Biochemist: The target is an HxlR family transcriptional regulator from Alphaproteobacteria.

Its sequence is: MLDIKPDPYAALCPSRQIIAVIGDKWSLLIIPLLLDGPMRNAELMRAIEGISQKMLTQTLKRLEDYNLVTRRDYGEVPPRVDYRLSPLGHSLAAVISSLDNWVIENFEDMTRKQSHA

The starting minibinder is: SEEQAEKYEKFYATVEKLAAEGNEVAAEFVRKFRENGFEKYLASPPKYIVFMKQGMFEILESLQ

Predicted starting complex, target first:
């Protein structure tokens, strides 16, 4: 019997789910931003230049759907809602930090002008 | 940390070089960094990191 291993190109593969998160620049900014504690929607909007409200809402919903972020509604008037990393979200933040370190360390090489082919 | 700060300093020096070579995205990042001041971003390390990351993403995208 063949072992079934994740295929990152299959739509239902767990590896493909994480690629969808890692391949999204807004997720890669939101997750580290939440490391110091919960943030409200407006605070995230101010911290991430150029993100639209629609994009922030869609990204937060995706992160919540993957159990990386927890949304808390305090039930107040006016509404008070914040977002925080789940334990799974914190573990992913460590992976993201390692990737960031790699990019920073190689940034000069990645930006070096190349001959046109 | 002190080691992390050195890495971000090297990153910024590369951005200044790209700006001097005519990369407009890099030039805009340098302008924003100088105008907003070091102190505004140091009040929150995560916000500082995100600002630097966002510049990094935008500059890399500009080179495609």
């Amino acid at each position: 019997m063949l072992d079934i291993k994740p295929d990152p190109y299959a739509a239902l593969c767990p590896s493909r789910q994480i690629i969808a998160v890692i391949g999204d620049k807004w997720s890669l900014l939101i997750i580290p931003l939440l490391l110091d504690g919960p943030m409200r929607n407006a605070e995230l909007m101010r911290a991430i230049e150029g993100i639209s409200q629609k994009m922030l809402t869609q990204t937060l919903k995706r992160l919540e759907d993957y159990n990386l972020v927890t949304r808390r509604d305090y039930g107040e008037v006016p509404p008070r809602v914040d977002y925080r990393l789940s334990p799974l979200g914190h573990s992913l933040a460590a992976v993201i930090s390692s990737l960031d370190n790699w990019v920073i360390e190689n940034f000069e090489d990645m930006t070096r002008k190349q001959s046109h082919a | 940390s002190e080691e992390q700060a050195e890495k971000y300093e090297k990153f910024y020096a590369t951005v200044e070089k790209l700006a001097a070579e005519g990369n407009e995205v890099a030039a805009e990042f340098v302008r924003k960094f100088r105008e907003n001041g070091f102190e505004k971003y140091l009040a929150s390390p995560p916000k500082y990191i995100v600002f630097m990351k966002q510049g990094m993403f935008e500059i890399l995208e500009s080179l495609q």

Structural biologist: All the structures and outcomes we discuss are predictions, not experimental measurements.

Biochemist: With the starting design as our template, what do K7F in helix 1 and L63Q in helix 4 do?

Structural biologist: Predicted binding is reduced. In the template, K7 forms a salt bridge with target E105, and L63 rests against target T111. Phenylalanine cannot keep that charge pair, but the mutant cannot be placed reliably, so its contacts are unknown.

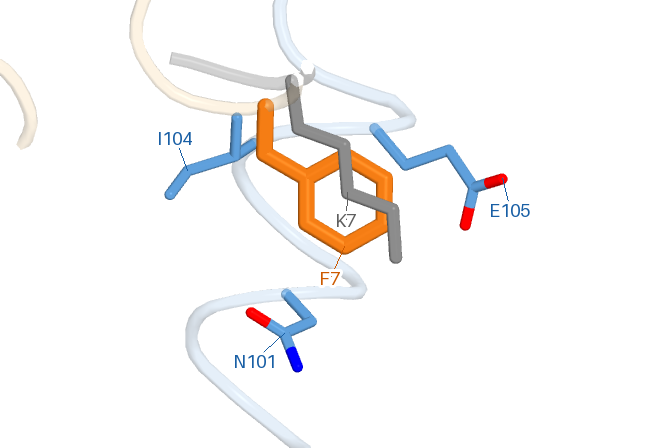
K7F is shown with the old side chain in gray, the new in orange, and target N101, I104 and E105 in blue. Only one of the repeated predictions is pictured each time, with dashes for its possible hydrogen bonds; some don't hold up in repeat predictions, and the text doesn't count them.

Biochemist: What about Q4Y in helix 1 with M56I in helix 4?

Structural biologist: Predicted binding is essentially unchanged, so the template stays. Tyrosine drops the hydrogen bond to target N101, while isoleucine keeps methionine's hydrophobic contacts with target V103 and F107. That hydrogen bond seems dispensable.

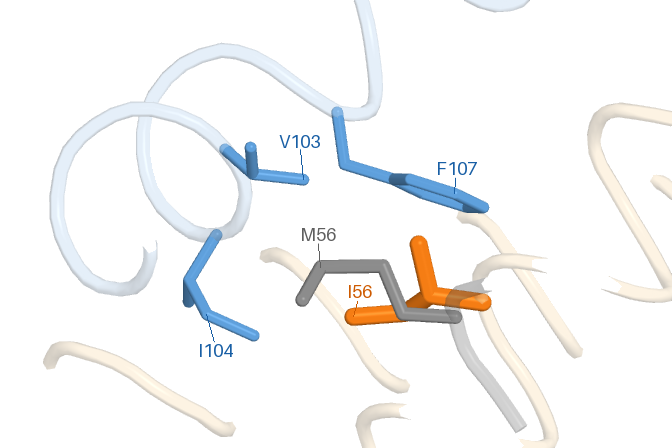
M56I is shown with target V103, I104 and F107.

Biochemist: And L18N in helix 1 with M56V?

Structural biologist: This pair is predicted to impair binding. A polar residue replaces the leucine against target T111, and a shorter one faces target V103 and F107. Poorer hydrophobic coverage is plausible, but there is no dependable model of this complex.

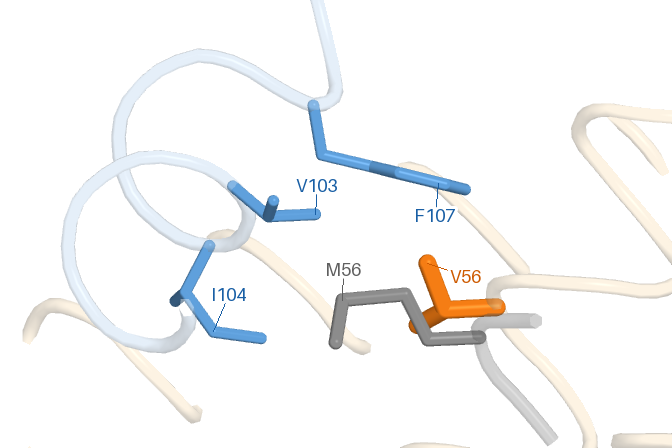
M56V is shown with target V103, I104 and F107.

Biochemist: How do Q4M and L63A fare?

Structural biologist: They reduce predicted binding. Methionine only grazes target N101 and I104, without glutamine's hydrogen bond. Alanine still meets target T111, presumably covering less of it, and binder P46 loses contact with target D36.

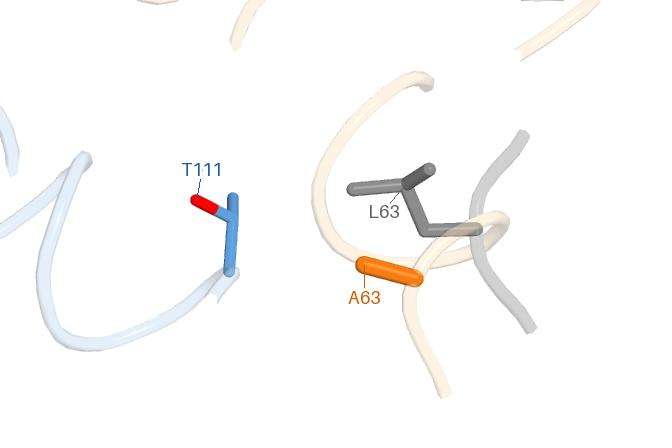
L63A is shown beside target T111.

Biochemist: Suppose Q4Y comes with K7N.

Structural biologist: Predicted binding stays about level, and we keep the template. Tyrosine now lies against target N101, while asparagine gives up the salt bridge and merely brushes target I104 and E105. Either that bridge matters little or the tyrosine compensates.

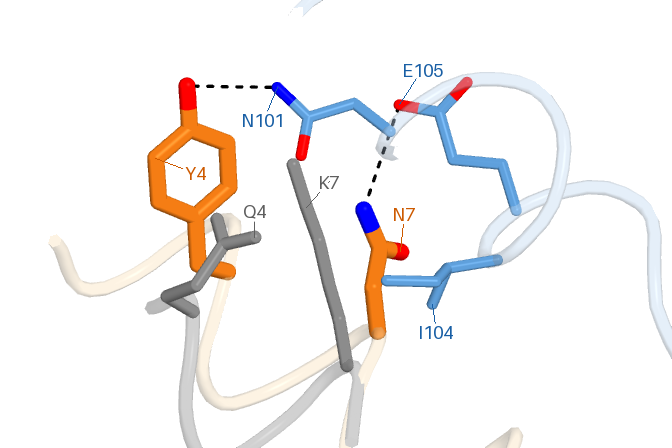
K7N and Q4Y are shown with target N101, I104 and E105.

Biochemist: What happens with A5I in helix 1 and N36K in helix 2?

Structural biologist: Predicted binding is greatly improved, and this mutant becomes the template. Neither original residue engages the target steadily, nor does the new isoleucine, but the longer, positive lysine pairs with target E49. Binder K53 and M56 also gain contacts with target L28 and I104, respectively. The salt bridge is an appealing explanation, though neither mutation appears alone.

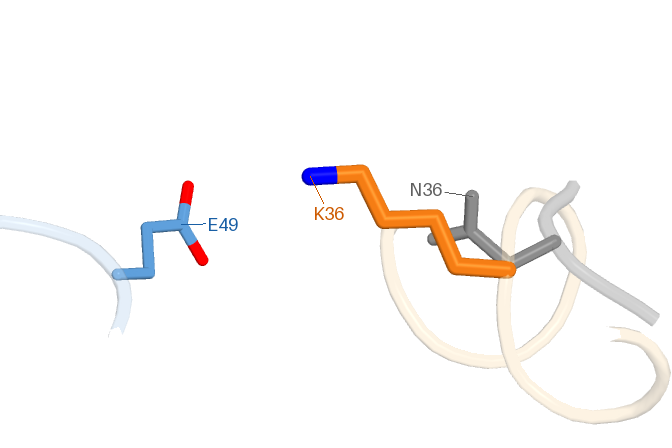
N36K is shown beside target E49.

Biochemist: From there, what about T14K in helix 1 and S44D in a loop?

Structural biologist: Together they are predicted to impair binding. Lysine retains threonine's contacts with target F107 and E108 and adds a hydrogen bond to the target's I104 backbone. However, aspartate loses serine's faint contact with target D36, perhaps through charge repulsion. Binder P46 also leaves target L33 and D36, and binder K32 loses its bridge to target E49.

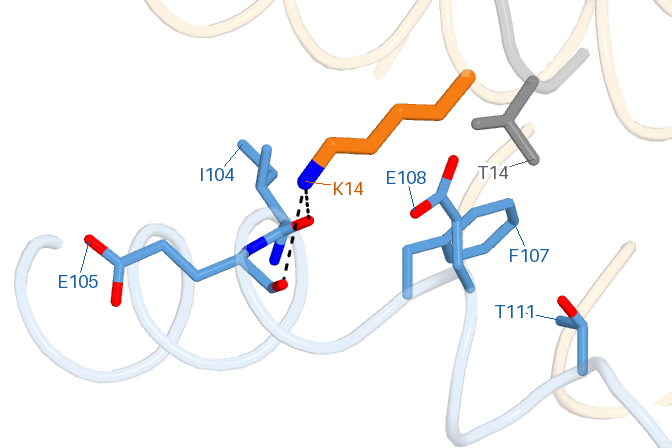
T14K is shown with target I104, F107 and E108.

Biochemist: And K7Q with V50A in helix 4?

Structural biologist: Predicted binding is sharply reduced. Valine spans target L29 and L33, whereas alanine reaches only L33, probably leaving that hydrophobic patch underfilled. Glutamine also turns the salt bridge with target E105 into a hydrogen bond, so the cost may be shared.

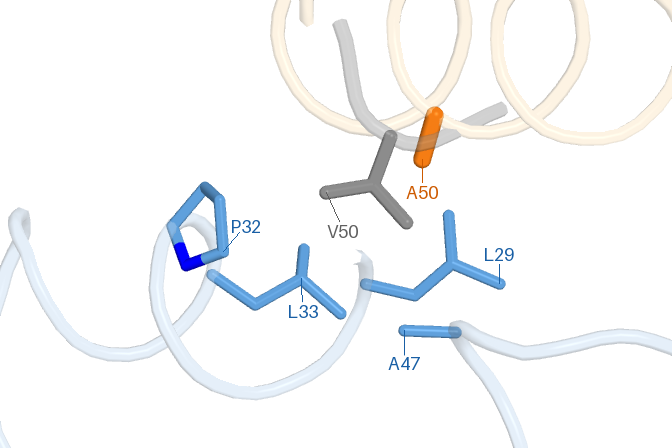
V50A is shown with target L29, P32, L33 and A47.

Biochemist: What does Q4R do alongside T14K?

Structural biologist: The pair is predicted to improve binding, and both enter the template. Arginine trades the hydrogen bond to target N101 for a salt bridge with target D36. Lysine again bonds to the target's I104 backbone and now also bridges to E108. Binder K7 and Y8 gain hydrogen bonds, although binder K36 loses its bridge. Positive charges seem to suit these acidic sites, but how T14K fares depends on its partner.

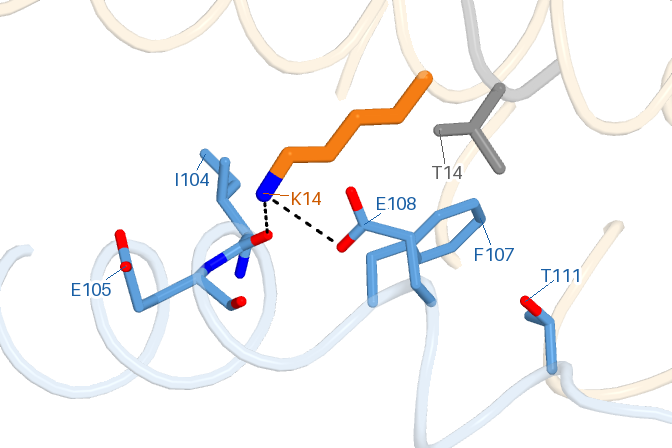
T14K is shown with target I104, F107 and E108.

Biochemist: What follows from R4F and F11V, both in helix 1?

Structural biologist: A large reduction in predicted binding. Phenylalanine forfeits the bridge to target D36 and finds no stable partner. Valine still touches target I104 and F107 but offers less surface than a ring, and binder Y8 loses its hydrogen bond to target D100. Both charge and bulk may matter.

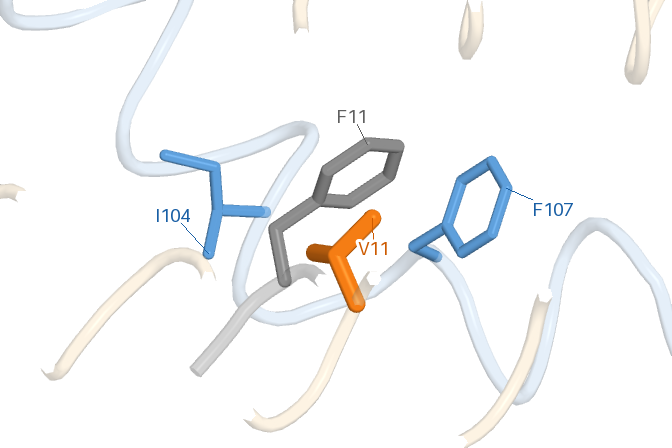
F11V is shown with target I104 and F107.

Biochemist: How about Q54M and L63I in helix 4?

Structural biologist: They are predicted to impair binding severely. Methionine stays against target L29 but cannot reproduce glutamine's hydrogen bond to the target's E49 backbone, which may be the cost. Meanwhile, position 63 switches from target T111 to M110, and binder L18 also loses that threonine.

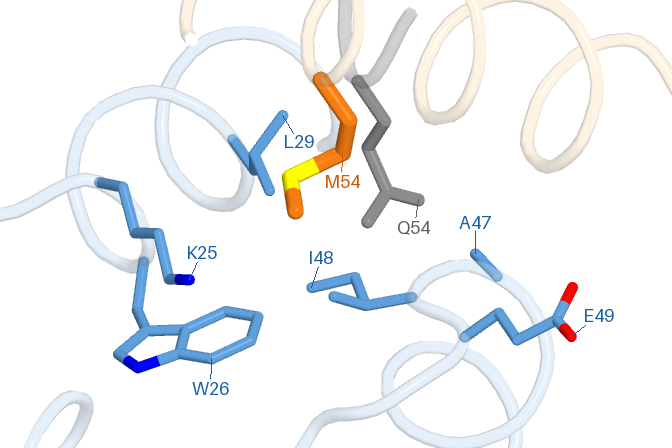
Q54M is shown with target L29, I48 and E49.

Biochemist: And M56F with F57D, on the same helix?

Structural biologist: Predicted binding is greatly reduced. The template's F57 covers target K25, L28 and L29, while aspartate makes no lasting contact, probably because a small, charged group suits those leucines poorly. The new F56 reaches target F107 as well as V103, but binder I59 loses its own contact with F107.

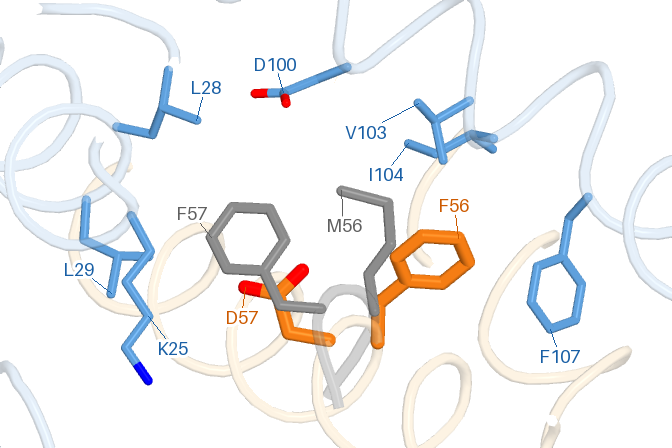
M56F and F57D are shown with target K25, L28, L29, V103 and F107.

Biochemist: What if F57M is paired with K32R in helix 2?

Structural biologist: That reduces predicted binding. Methionine keeps the ring's contacts with target L28 and L29 but misses K25. Arginine fails to hold lysine's bridge to target E49, and binder R4 loses its bridge too. Matching hydrophobicity and charge is apparently not enough.

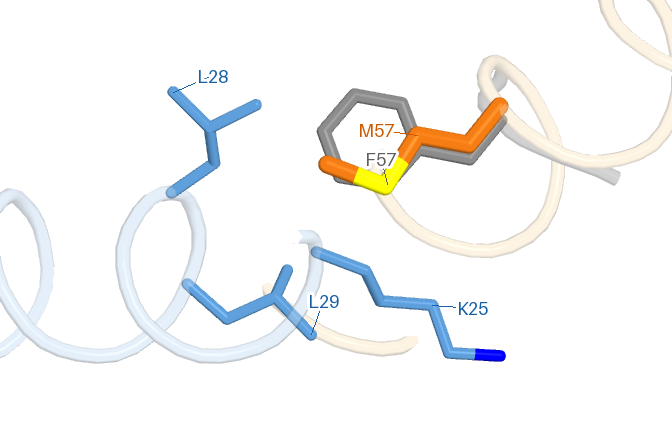
F57M is shown with target K25, L28 and L29.

Biochemist: How do Y8N in helix 1 and P46E in helix 4 compare with the template?

Structural biologist: Predicted binding is much reduced. Tyrosine hydrogen-bonds to target D100 and leans on I104, and the shorter asparagine does neither. Glutamate preserves proline's contact with target L33 but loses D36, possibly because the acids repel.

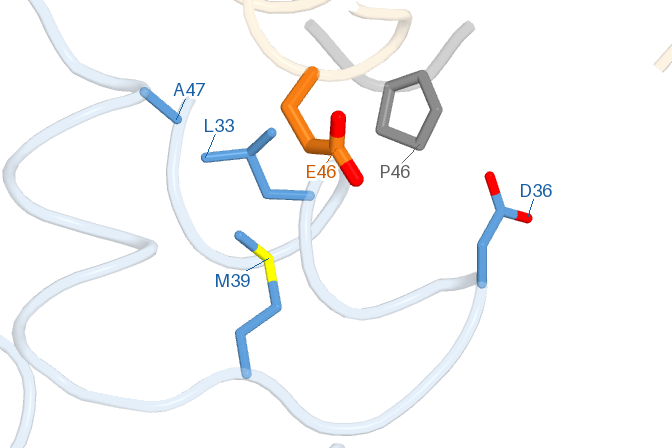
P46E is shown with target L33, D36, M39 and A47.

Biochemist: What about K14N with K53I in helix 4?

Structural biologist: These are predicted to impair binding strongly. Asparagine loses lysine's hold on target I104, F107 and E108. Isoleucine settles against target L29 and P32, but lacks the amine that bridged to target D100 and bonded to the L28 backbone. The binder shifts, consistent with losing polar anchors.

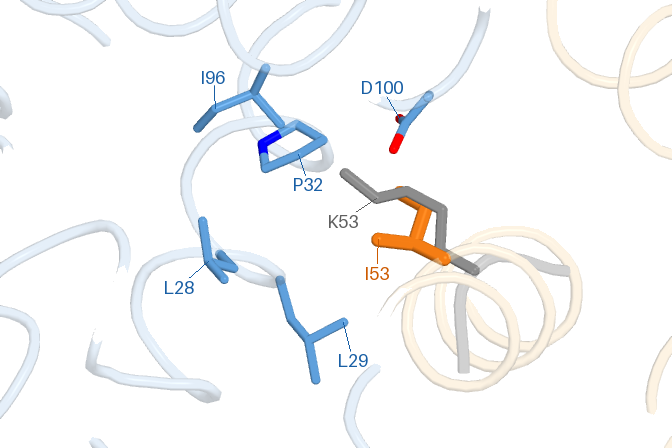
K53I is shown with target L28, L29, P32 and D100.

Biochemist: And K7R with E61D in helix 4?

Structural biologist: Predicted binding is about the same, so neither is adopted. Arginine keeps the hydrogen bond to target N101 but loses S97 and I104. The shorter aspartate no longer bridges to target K25, and binder R4 loses its bridge to target D36. The contacts do not explain why this costs so little.

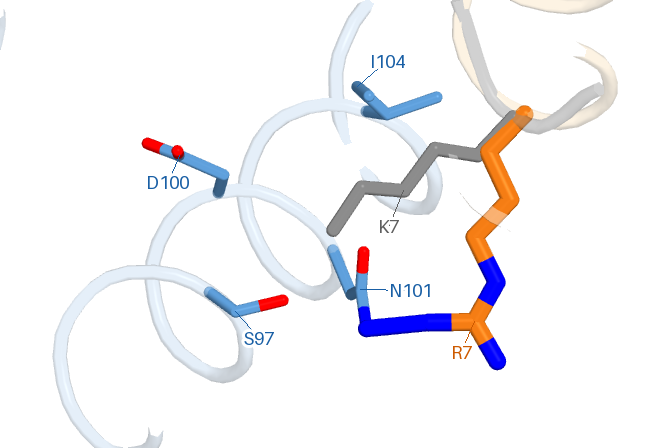
K7R is shown with target S97, D100, N101 and I104.

Biochemist: What if E61D accompanies K53R instead?

Structural biologist: Then predicted binding is reduced. The same bridges to target K25 and D36 disappear, while arginine preserves lysine's bonds to target D100 and the L28 backbone. The previous mutant tolerates E61D, which casts suspicion on K53R, although its contacts reveal no cause.

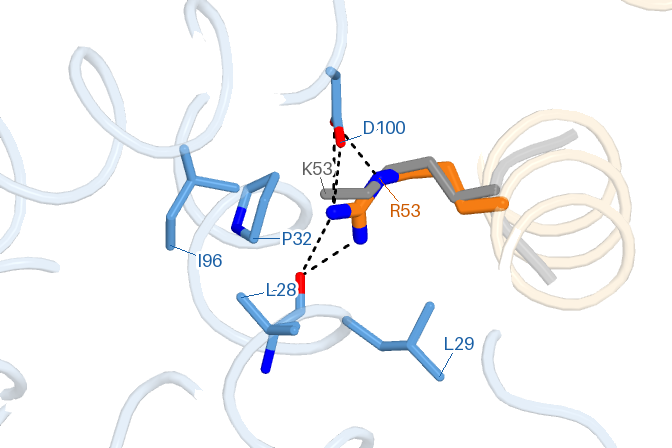
K53R is shown with target L28, L29, P32 and D100.

Biochemist: Which design is best overall?

Structural biologist: The template carrying Q4R, A5I, T14K and N36K. Its predicted binding is greatly improved over the start, and its interface is modelled with confidence.

Its sequence is: SEERIEKYEKFYAKVEKLAAEGNEVAAEFVRKFREKGFEKYLASPPKYIVFMKQGMFEILESLQ

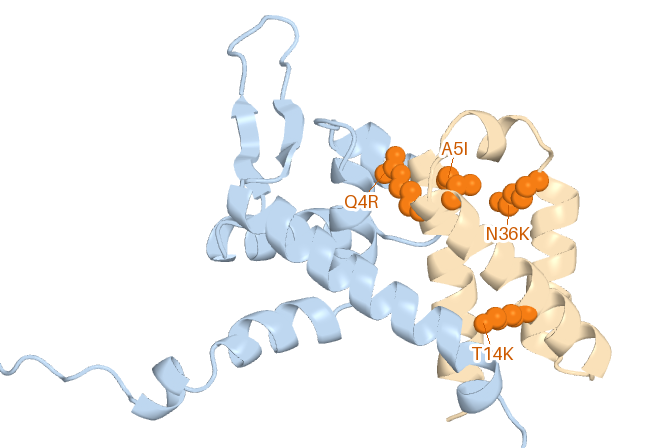
The final complex shows the target in pale blue and the binder in pale orange, with side chains that differ from the start as orange spheres.

Biochemist: So what does this target want from a binder?

Structural biologist: The predictions favor hydrophobic coverage from helices 1 and 4, supported by positive charges, though paired mutations leave individual contributions uncertain. Binder V50 and aromatic F57 cover the patch formed by target L28, L29 and L33. Binder F11, L18, M56 and L63 supply sizeable nonpolar side chains along the target helix from V103 to T111.

Among polar contacts, they favor binder K53 at target D100, Q54 at the target's E49 backbone, and Y8 reaching target D100 and I104. Binder R4, K14 and K32 pair with target D36, E108 and E49, respectively. Binder K36 arrives with the largest gain, although its bridge does not persist, and positions 7 and 61 tolerate some change.

The predictions argue against shrinking the hydrophobic residues or making them polar, replacing the side chains that bond to the target's backbone, and placing acids near target D36 or the leucine patch.